# A nanobody against acyl carrier protein, one substitution at a time

The target is an acyl carrier protein from Acidobacteriota: MTPTQETIRQTLAPMALAPLPDDEEVSLFEAGVLDSFGLLEAIARLETAFGVKVPDADLVPRRFETLGKIERYFESRRSVAAG

The binder is a nanobody, and the first working design is this one: QVQLQESGGGLVAAGGSLRLSCAASGNIYKVLAMGWYRQAPGKERELVASILNEELINYADSVKGRFTISRDNAKNTVYLAMASLKPEDTAVYYCAAVVILNGIIDYEPSDSKKYWGQGTQVTVSS

Folding the sequences together gives this model.
């Protein structure tokens, strides 16, 4: 498990509506982990945890549907902020 | 600076239908998500249905197949069509919305605020 994925899981676990899946490619929405309000809360918490901002243009639910997609998104945002 | 106004509640016989509406008004740049919660006497408020960008729709297991959430973004209004109502659906139904207020440029999710309506009573008689 990468440090990024560990941070994501630690950030989301307290607010998750169901157990976080071990498989990073399982839909968090279909698994009942996050709903529409939960997704917005999750992104806000992740912004704080990673110190990056998620612009409105990126607020597409499919972009954040799985733990793997979330990891790839925030890794890409950190690379841009660092560069 | 944002008000949510529910309507459409009332008394209905078991098996009946109701349609709830909730309009958001005020100092709104964008409504990100809207949804419905309910609270029965002696119980905690629970999510009934929610909708984000018309793409992510969630329902409580107890209402799946009977309730339908929809949204009119031009009017900042959310609807809950309730069919096959049961006495267990009796509760105060609250509208909720996550909103970006006017004056925020280059907004992000952490700039949003959640607002609640005053609630509308739904009573389903057996």
């Amino acid at each position: 498990m990468t440090p990024t994925q560990e941070t994501i899981r630690q950030t989301l676990a307290p607010m998750a509506l169901a157990p976080l899946p071990d498989d990073e490619e399982v839909s968090l929405f279909e698994a009942g982990v996050l709903d529409s309000f939960g997704l917005l809360e999750a992104i806000a918490r992740l912004e704080t945890a990673f110190g990056v901002k998620v612009p409105d243009a990126d607020l597409v639910p499919r972009r954040f549907e799985t733990l793997g997609k979330i990891e790839r998104y925030f890794e890409s945002r950190r690379s841009v902020a660092a560069g | 600076q944002v008000q949510l106004q529910e309507s459409g509640g009332g008394l209905v016989a078991a098996g009946g239908s109701l349609r709830l509406s909730c309009a958001a008004s005020g100092n709104i740049y964008k409504v990100l998500a809207m949804g419905w919660y309910r609270q029965a006497p002696g119980k905690e408020r629970e999510l009934v249905a929610s909708i984000l960008n018309e793409e992510l729709i969630n329902y409580a297991d107890s209402v799946k197949g009977r309730f339908t959430i929809s949204r009119d973004n031009a009017k900042n209004t959310v609807y809950l069509a309730m069919a096959s109502l049961k006495p267990e659906d009796t509760a105060v139904y609250y509208c909720a919305a996550v909103v970006i207020l006017n004056g925020i440029i280059d907004y992000e999710p952490s700039d949003s605020k959640k607002y609640w309506g005053q609630g509308t009573q739904v009573t389903v008689s057996s």

Structures and outcomes alike are computed: each verdict on binding reflects how good the interface is predicted to be, and no experiment stands behind any of them.

## CDR3 along the target's helix and loop

How does predicted affinity change with Tyr107Arg + Ser110Gly, both in CDR3? Tyr107 hydrogen-bonds to and packs against the target's Asp56, while Ser110 hydrogen-bonds to its Glu47.

Predicted affinity rises, and the pair enters the working design. Arg107 now forms a salt bridge with Glu47 and hydrogen-bonds to the backbone of Val54, while Gly110 keeps a hydrogen bond to Glu47 through its own backbone. A positive side chain plausibly suits this acidic spot, though the round cannot separate the two substitutions.

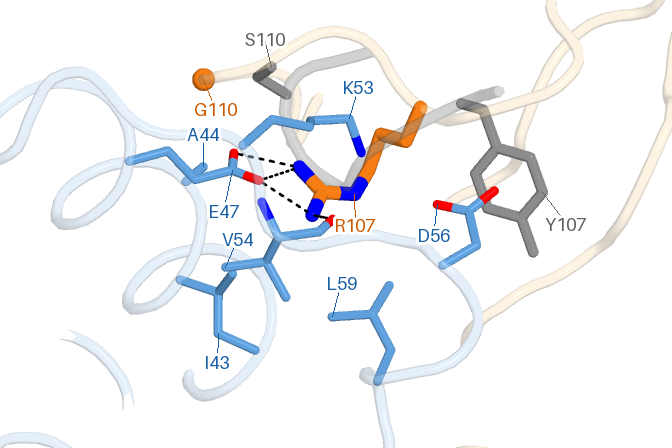
Tyr107Arg + Ser110Gly near the target's Glu47, Lys53, Val54 and Asp56, with the old side chains gray, the new ones orange and the target's residues blue. Here and below, any dashes link polar atoms that lie close in one sampled model; a bond that most other predictions lack is treated as absent in the text.

Does Ala96Met + Lys114Trp improve or worsen binding? Both CDR3 residues rest against the target's Phe37, Ala96 with a very small side chain and Lys114 with a long one.

It is predicted to worsen it, by a large margin, so the working design stays as it was. Met96 and Trp114 both still touch Phe37, so contact alone does not explain the drop. Crowding from the added bulk is a likely cause, but the blame cannot be divided.

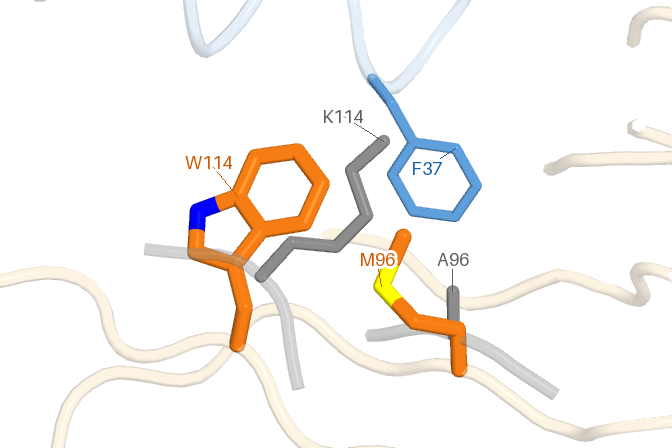
Ala96Met + Lys114Trp beside the target's Phe37.

## CDR2 over the helix and the proline loop

Better, worse or a tie: which tag fits Glu55Tyr, in CDR2? Glu55 packs against the target's Pro61.

The predicted tag is worse, and far so; Glu55 stays. Tyr55 finds no lasting contact with the target, and neighboring Asn53 loses its hydrogen bond to the backbone of Leu59. The likely reading is that, with these neighbors, the aromatic ring has nothing to settle against.

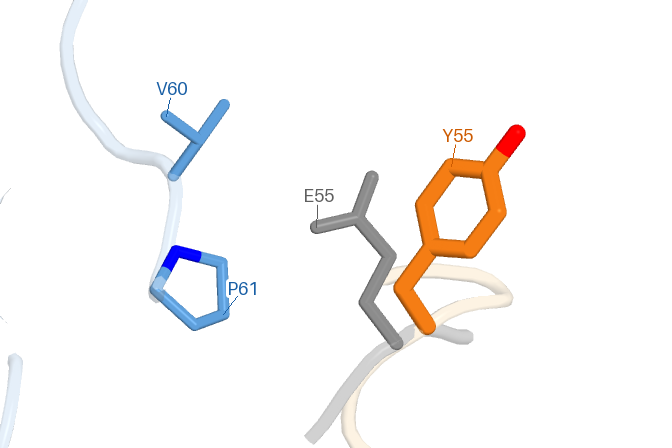
Glu55Tyr near the target's Val60 and Pro61.

Is binding increased, decreased or unchanged by Ser50His + Asn58Leu? In CDR2, Ser50 hydrogen-bonds to the target's Ser36 and packs on Phe37. Asn58 hydrogen-bonds to the side chain and backbone of Ser36 and touches Asp35.

Binding is predicted to be much decreased, and the pair is dropped. The variant has no reliably modelled position on the target, so its new contacts cannot be read. Two small polar partners of Ser36 are replaced by bulkier side chains, one of them greasy, which may be the trouble.

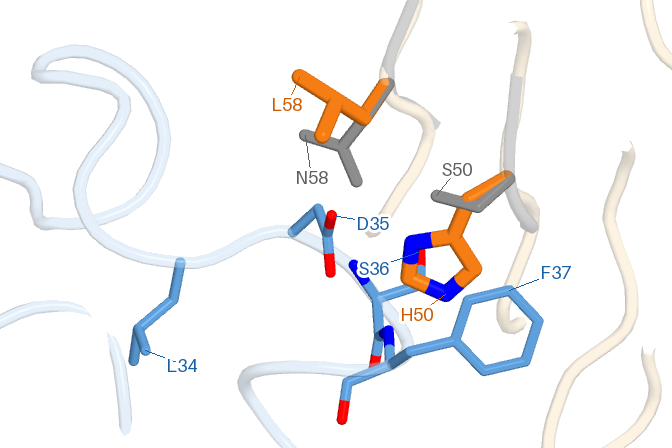
Ser50His + Asn58Leu, laid onto the earlier design's pose, near the target's Leu34, Asp35, Ser36 and Phe37.

What does Leu52Met + Gly110Arg do to predicted affinity? Leu52, in CDR2, packs on the target's Ser36, Leu39, Leu40 and Pro61 and hydrogen-bonds to Ser36 through its backbone. Gly110, in CDR3, has its backbone bond to Glu47.

Predicted affinity holds steady, so the working design is unchanged. Met52 keeps most of the greasy contact and adds Leu59. Arg110 packs on Ala44 and Glu47, but Arg107 loses its salt bridge with Glu47. These gains and losses may simply offset each other.

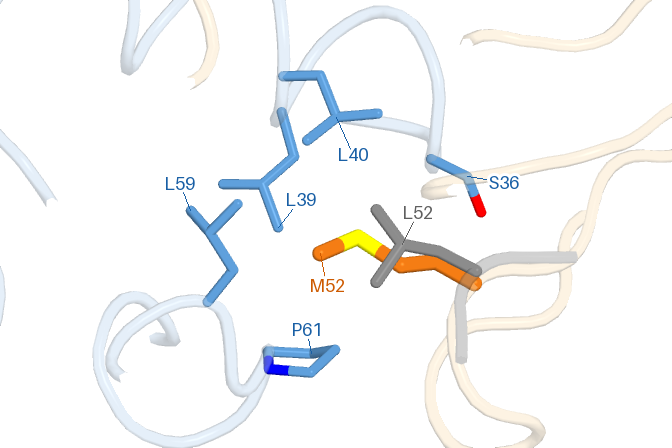
Leu52Met near the target's Ser36, Leu39, Leu40, Leu59 and Pro61.

Would Leu52Ser + Asp106Asn help or harm binding? Leu52 has the greasy contacts just described; Asp106, in CDR3, packs against the target's Asp56, a residue of the same charge.

The prediction is harm, and a great deal of it, so neither is kept. Ser52 only grazes Ser36 and Pro61, and Asn106 has no steady partner. A short polar side chain probably cannot replace leucine on this greasy surface, and relieving the like charges near Asp56 brings no visible rescue.

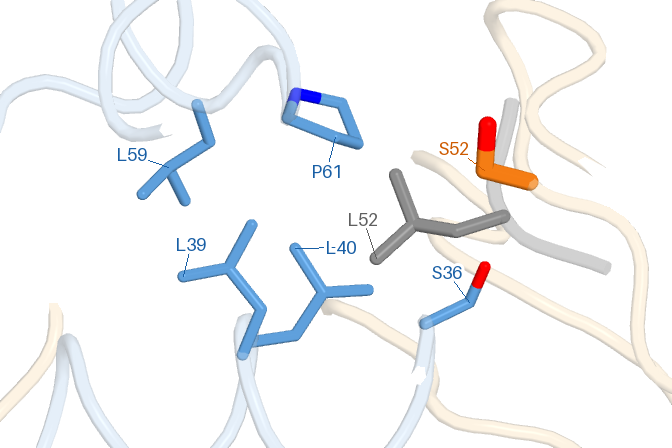
Leu52Ser near the target's Ser36, Leu39, Leu40, Leu59 and Pro61.

How would one tag Ser50Gly + Ile100Pro: better, worse or a tie? Ser50 bonds to Ser36 and packs on Phe37 of the target, and Ile100, in CDR3, packs on Asp56.

Worse, by a wide predicted margin; both original residues remain. Gly50 bonds to Ser36 through its backbone only, Leu52 loses its own backbone bond there, and Pro100 touches nothing steadily. Losing the serine side chain probably costs something, but the proline may share the blame.

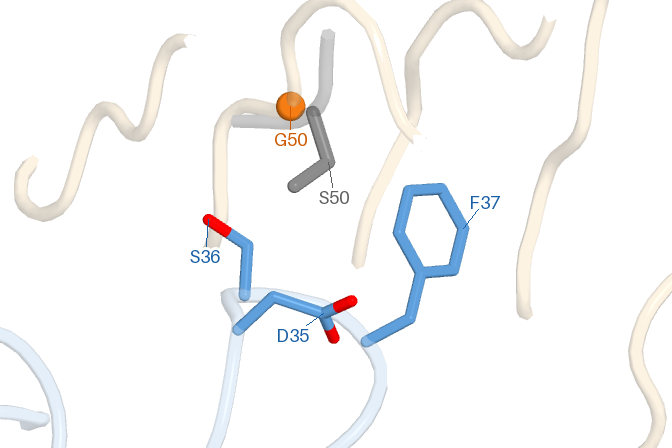
Ser50Gly near the target's Asp35, Ser36 and Phe37.

Does Ile51Val + Leu52Gly leave binding increased, decreased or unchanged? Ile51, in CDR2, makes only slight contact with the target's Ser36, whereas Leu52 covers Ser36, Leu39, Leu40 and Pro61.

Decreased, and strongly, by prediction; the working design stands. No trustworthy placement emerges, so there are no new contacts to interpret. Since Ile51 does little at the interface, the loss of Leu52's whole side chain is the likelier cause, though the round does not prove it.

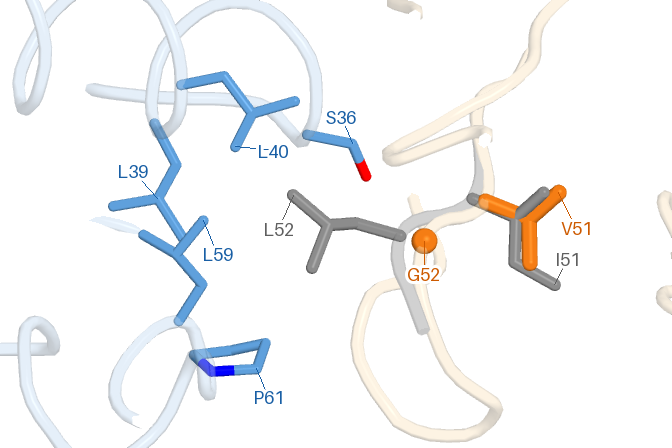
Ile51Val + Leu52Gly, laid onto the earlier design's pose, near the target's Ser36, Leu39, Leu40, Leu59 and Pro61.

## CDR3 against Phe37

What happens to predicted affinity with Ala96Ile alone? Ala96 sits in CDR3 against the target's Phe37.

Predicted affinity falls sharply, and Ala96 is retained. Ile96 still packs on Phe37, but Pro109 lets go of Lys53 and Ser112 loses its hydrogen bond to Glu41. The larger side chain probably crowds a tight spot and disturbs the rest of the loop.

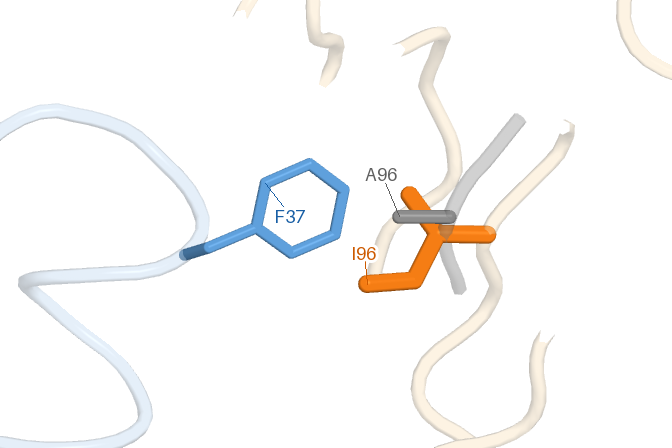
Ala96Ile beside the target's Phe37.

## The tip of CDR2

Is Leu52Phe + Glu55Tyr an improvement or a setback? Leu52 packs on the target's Ser36, Leu39, Leu40 and Pro61, and Glu55 touches Pro61.

It is a predicted improvement, and both substitutions join the working design. Phe52 keeps every contact of Leu52. Tyr55 now packs on Phe29, Arg62 and Glu65 and hydrogen-bonds to Glu65. Glu55Tyr fared far worse beside Leu52, so the tyrosine's value seems to depend on its neighbor; Leu52Phe alone remains untested.

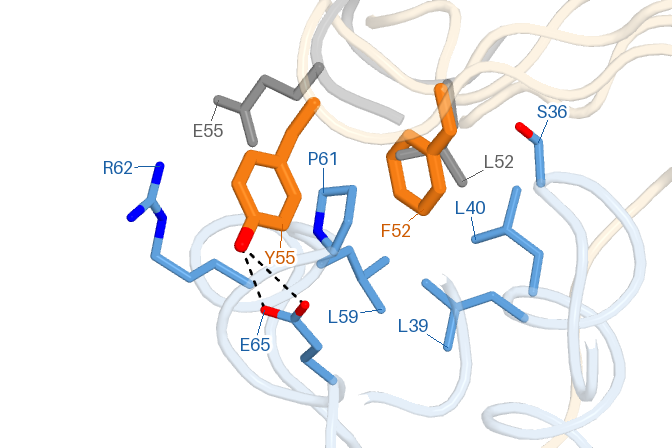
Leu52Phe + Glu55Tyr near the target's Ser36, Leu39, Leu40, Leu59, Pro61, Arg62 and Glu65.

Better, worse or a tie for Asn53Asp? In the working design, Asn53 packs on the target's Pro61 from CDR2.

Better, according to the prediction, and Asp53 is carried forward. It packs on Pro61 just as Asn53 did. Elsewhere, Phe52 gains contact with Val60, and Ser112 regains its bond to Glu41. The credit belongs to this single substitution, but its own contacts do not explain the gain.

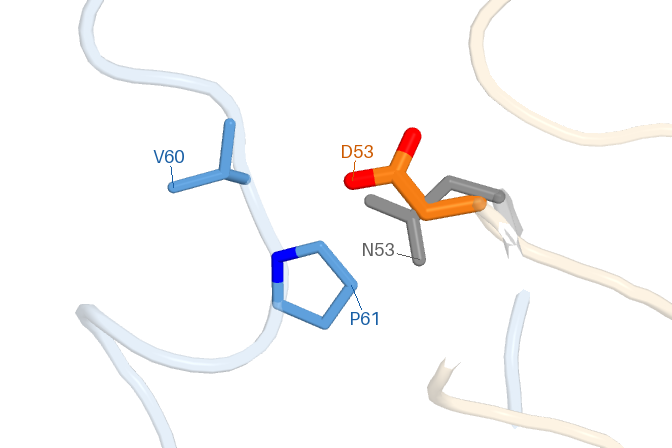
Asn53Asp near the target's Val60 and Pro61.

Does Phe52Leu + Gly110Ser increase binding, decrease it or leave it unchanged? Phe52 packs on the target's Ser36, Leu39, Leu40, Val60 and Pro61 and has a backbone bond to Ser36; Gly110 has its backbone bond to Glu47.

Binding is predicted to decrease greatly, so the pair is set aside. Leu52 keeps only Ser36, Leu40 and Pro61 and loses the backbone bond, while Tyr55 drops Phe29 and Glu65. Ser110 actually gains contacts with Ala44 and Glu47. The smaller residue at 52 is the likelier culprit, since Tyr55 again fares poorly beside leucine.

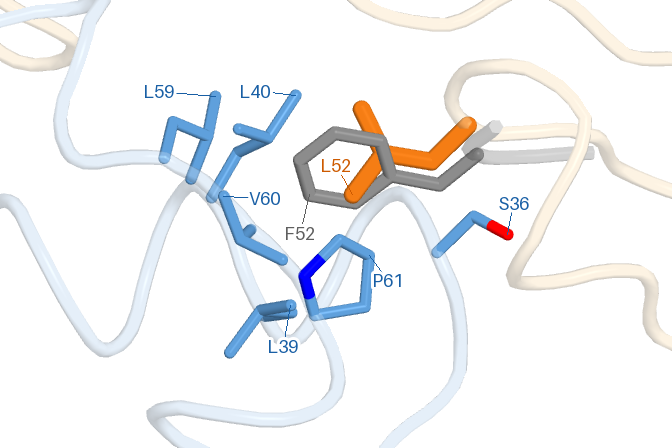
Phe52Leu near the target's Ser36, Leu39, Leu40, Leu59, Val60 and Pro61.

## CDR3 at the charged edge, with CDR1 and CDR2 alongside

How does predicted affinity respond to Arg107Met + Pro109Gly, both in CDR3? Arg107 holds a salt bridge with the target's Glu47, and Pro109 packs on Lys53.

It holds steady, and the working design keeps Arg107 and Pro109. Met107 has no steady contact, and Gly109 only brushes the stretch from Lys53 to Asp56. The salt bridge therefore seems dispensable here, perhaps because other contacts carry most of the interface.

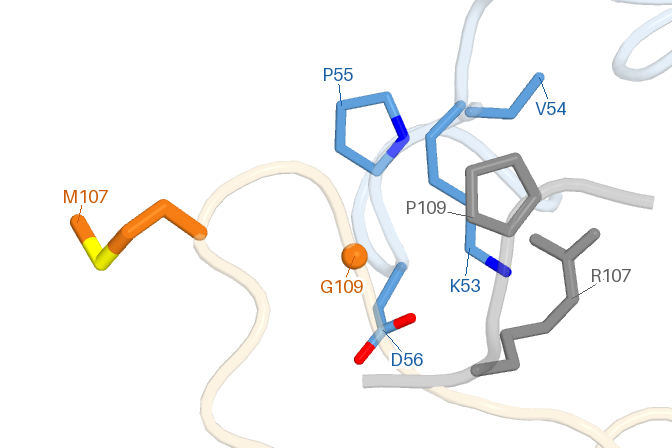
Arg107Met + Pro109Gly near the target's Lys53, Val54, Pro55 and Asp56, with the old binder laid onto the new pose.

Can Leu56Gly improve binding, or does it worsen it? Leu56, in CDR2, packs on the target's Phe29, Asp35, Ser36, Leu39 and Pro61 and bonds to Ser36 through its backbone.

It is predicted to worsen it severely, and Leu56 stays. Gly56 retains the backbone bond but none of the packing. Because this is a single substitution, the loss points to the greasy side chain as something the interface needs.

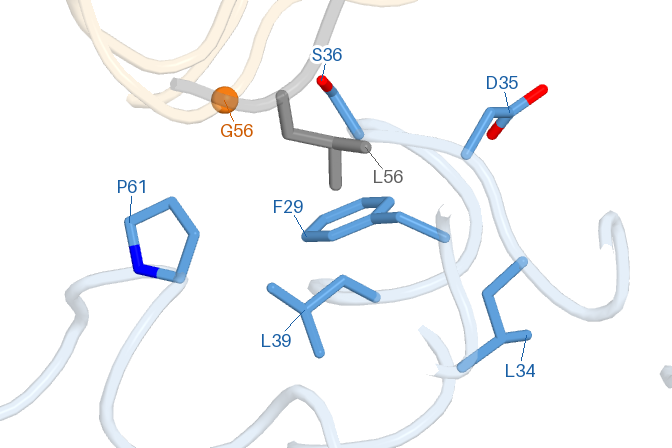
Leu56Gly near the target's Phe29, Leu34, Asp35, Ser36, Leu39 and Pro61.

What tag suits Ala33Val + Arg107Met: better, worse or a tie? Ala33, in CDR1, packs on the target's Phe37, and Arg107 pairs with Glu47.

Worse, the prediction says, and neither is adopted. Val33 reaches Ser36 and Leu40 as well as Phe37, yet Phe52 loses Val60. Arg107Met was part of an earlier tie, so suspicion falls on the extra bulk at 33, without proof.

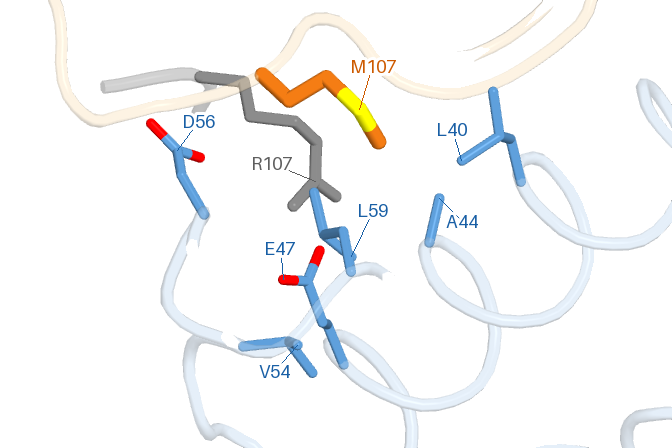
Arg107Met near the target's Leu40, Ala44, Glu47, Val54, Asp56 and Leu59.

Would Phe52Tyr + Arg107Val leave binding increased, decreased or unchanged? Phe52 covers the target's Ser36, Leu39, Leu40, Val60 and Pro61, and Arg107 pairs with Glu47.

Strongly decreased, by prediction; the working design is kept. Tyr52 holds most of the packing and adds a hydrogen bond to the backbone of Leu59, but loses Val60, while Tyr55 drops Phe29 and Pro61. Val107 packs on Asp56. A polar hydroxyl on a greasy surface may be what hurts, though the two changes are not separated.

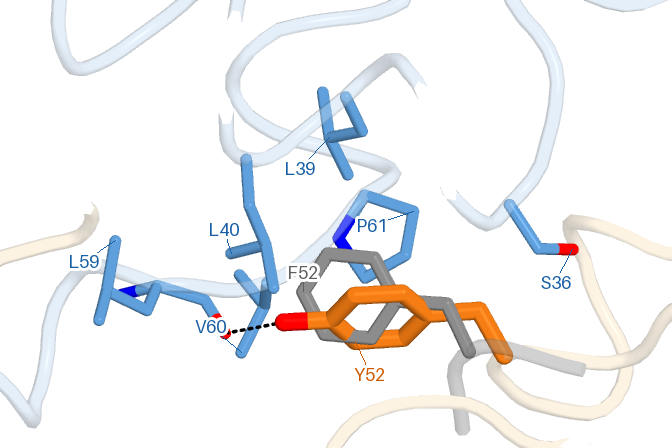
Phe52Tyr near the target's Ser36, Leu39, Leu40, Leu59, Val60 and Pro61.

What becomes of predicted affinity with Ser112Gln? Ser112 hydrogen-bonds to the target's Glu41 from CDR3.

It stays about level, so Ser112 is kept. Gln112 gives up Glu41 but hydrogen-bonds to Glu47 and packs on Ala44. One polar contact probably stands in for the other.

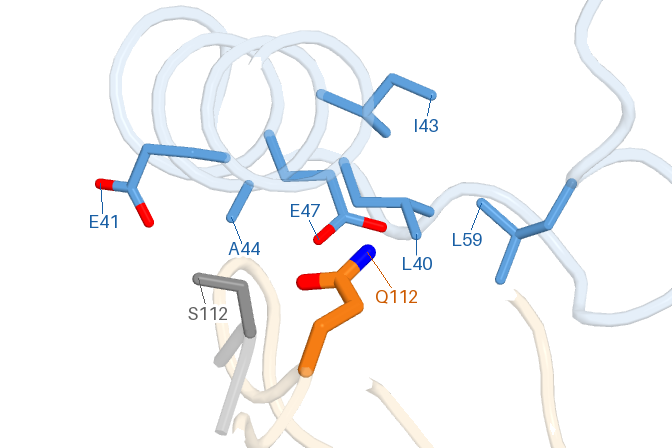
Ser112Gln near the target's Leu40, Glu41, Ile43, Ala44, Glu47 and Leu59.

Is Leu56His a help or a hindrance? Leu56 still packs on the target's Phe29, Asp35, Ser36, Leu39 and Pro61.

A serious hindrance, by prediction, and it is not carried forward. His56 keeps Phe29, Pro61 and the backbone bond, and gains a hydrogen bond to Glu65, but loses Asp35, Ser36 and Leu39. The more polar ring is probably a poor substitute for leucine's greasy packing.

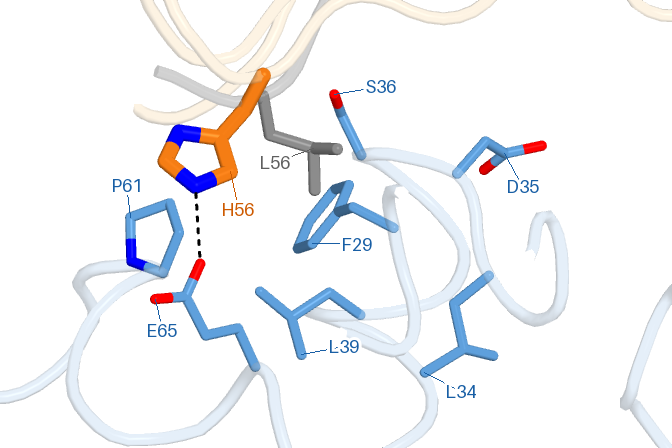
Leu56His near the target's Phe29, Leu34, Asp35, Ser36, Leu39, Pro61 and Glu65.

The best design overall is therefore the one reached with Asn53Asp. It carries Leu52Phe, Asn53Asp, Glu55Tyr, Tyr107Arg and Ser110Gly, and is predicted to bind far better than the start: QVQLQESGGGLVAAGGSLRLSCAASGNIYKVLAMGWYRQAPGKERELVASIFDEYLINYADSVKGRFTISRDNAKNTVYLAMASLKPEDTAVYYCAAVVILNGIIDREPGDSKKYWGQGTQVTVSS

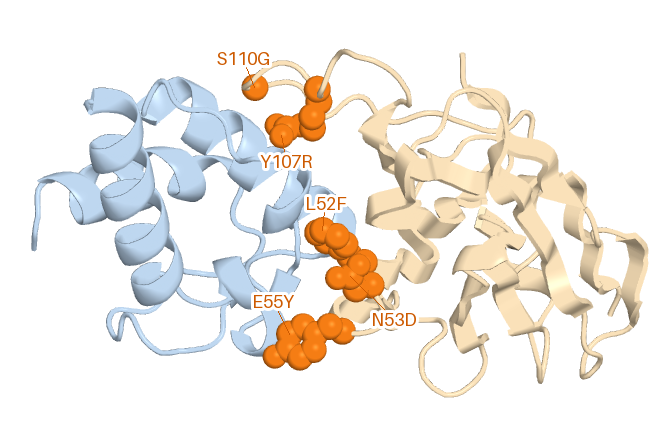
The whole final complex, target pale blue and binder pale orange, with the side chains that differ from the start as orange spheres.

## What this target wants from a binder

The predictions favor a greasy CDR2 centered on the target's Ser36, Leu39, Leu40 and Pro61. Position 56 wants leucine: glycine and histidine each fail there alone. Position 52 wants a large, greasy side chain, best as phenylalanine beside Tyr55; serine, glycine and tyrosine all appear in losing pairs. Tyr55 pays off with Phe52, not with Leu52. Asp53 is favored over asparagine, for reasons the contacts leave open.

Near Ser36 and Phe37, small residues look safest. Isoleucine at 96 fails alone, and methionine there fails in a pair. Ala33, Ser50 and Asn58 are best left in place, though their replacements were only tried in combination.

The charged edge around Glu41 and Glu47 is more forgiving. Arg107 offers a sensible salt bridge but does not appear essential, and position 112 accepts serine or glutamine. What to avoid, then, is bulk against Phe37, and polar or missing side chains where CDR2 meets the greasy surface. A new contact is no guarantee of a better prediction.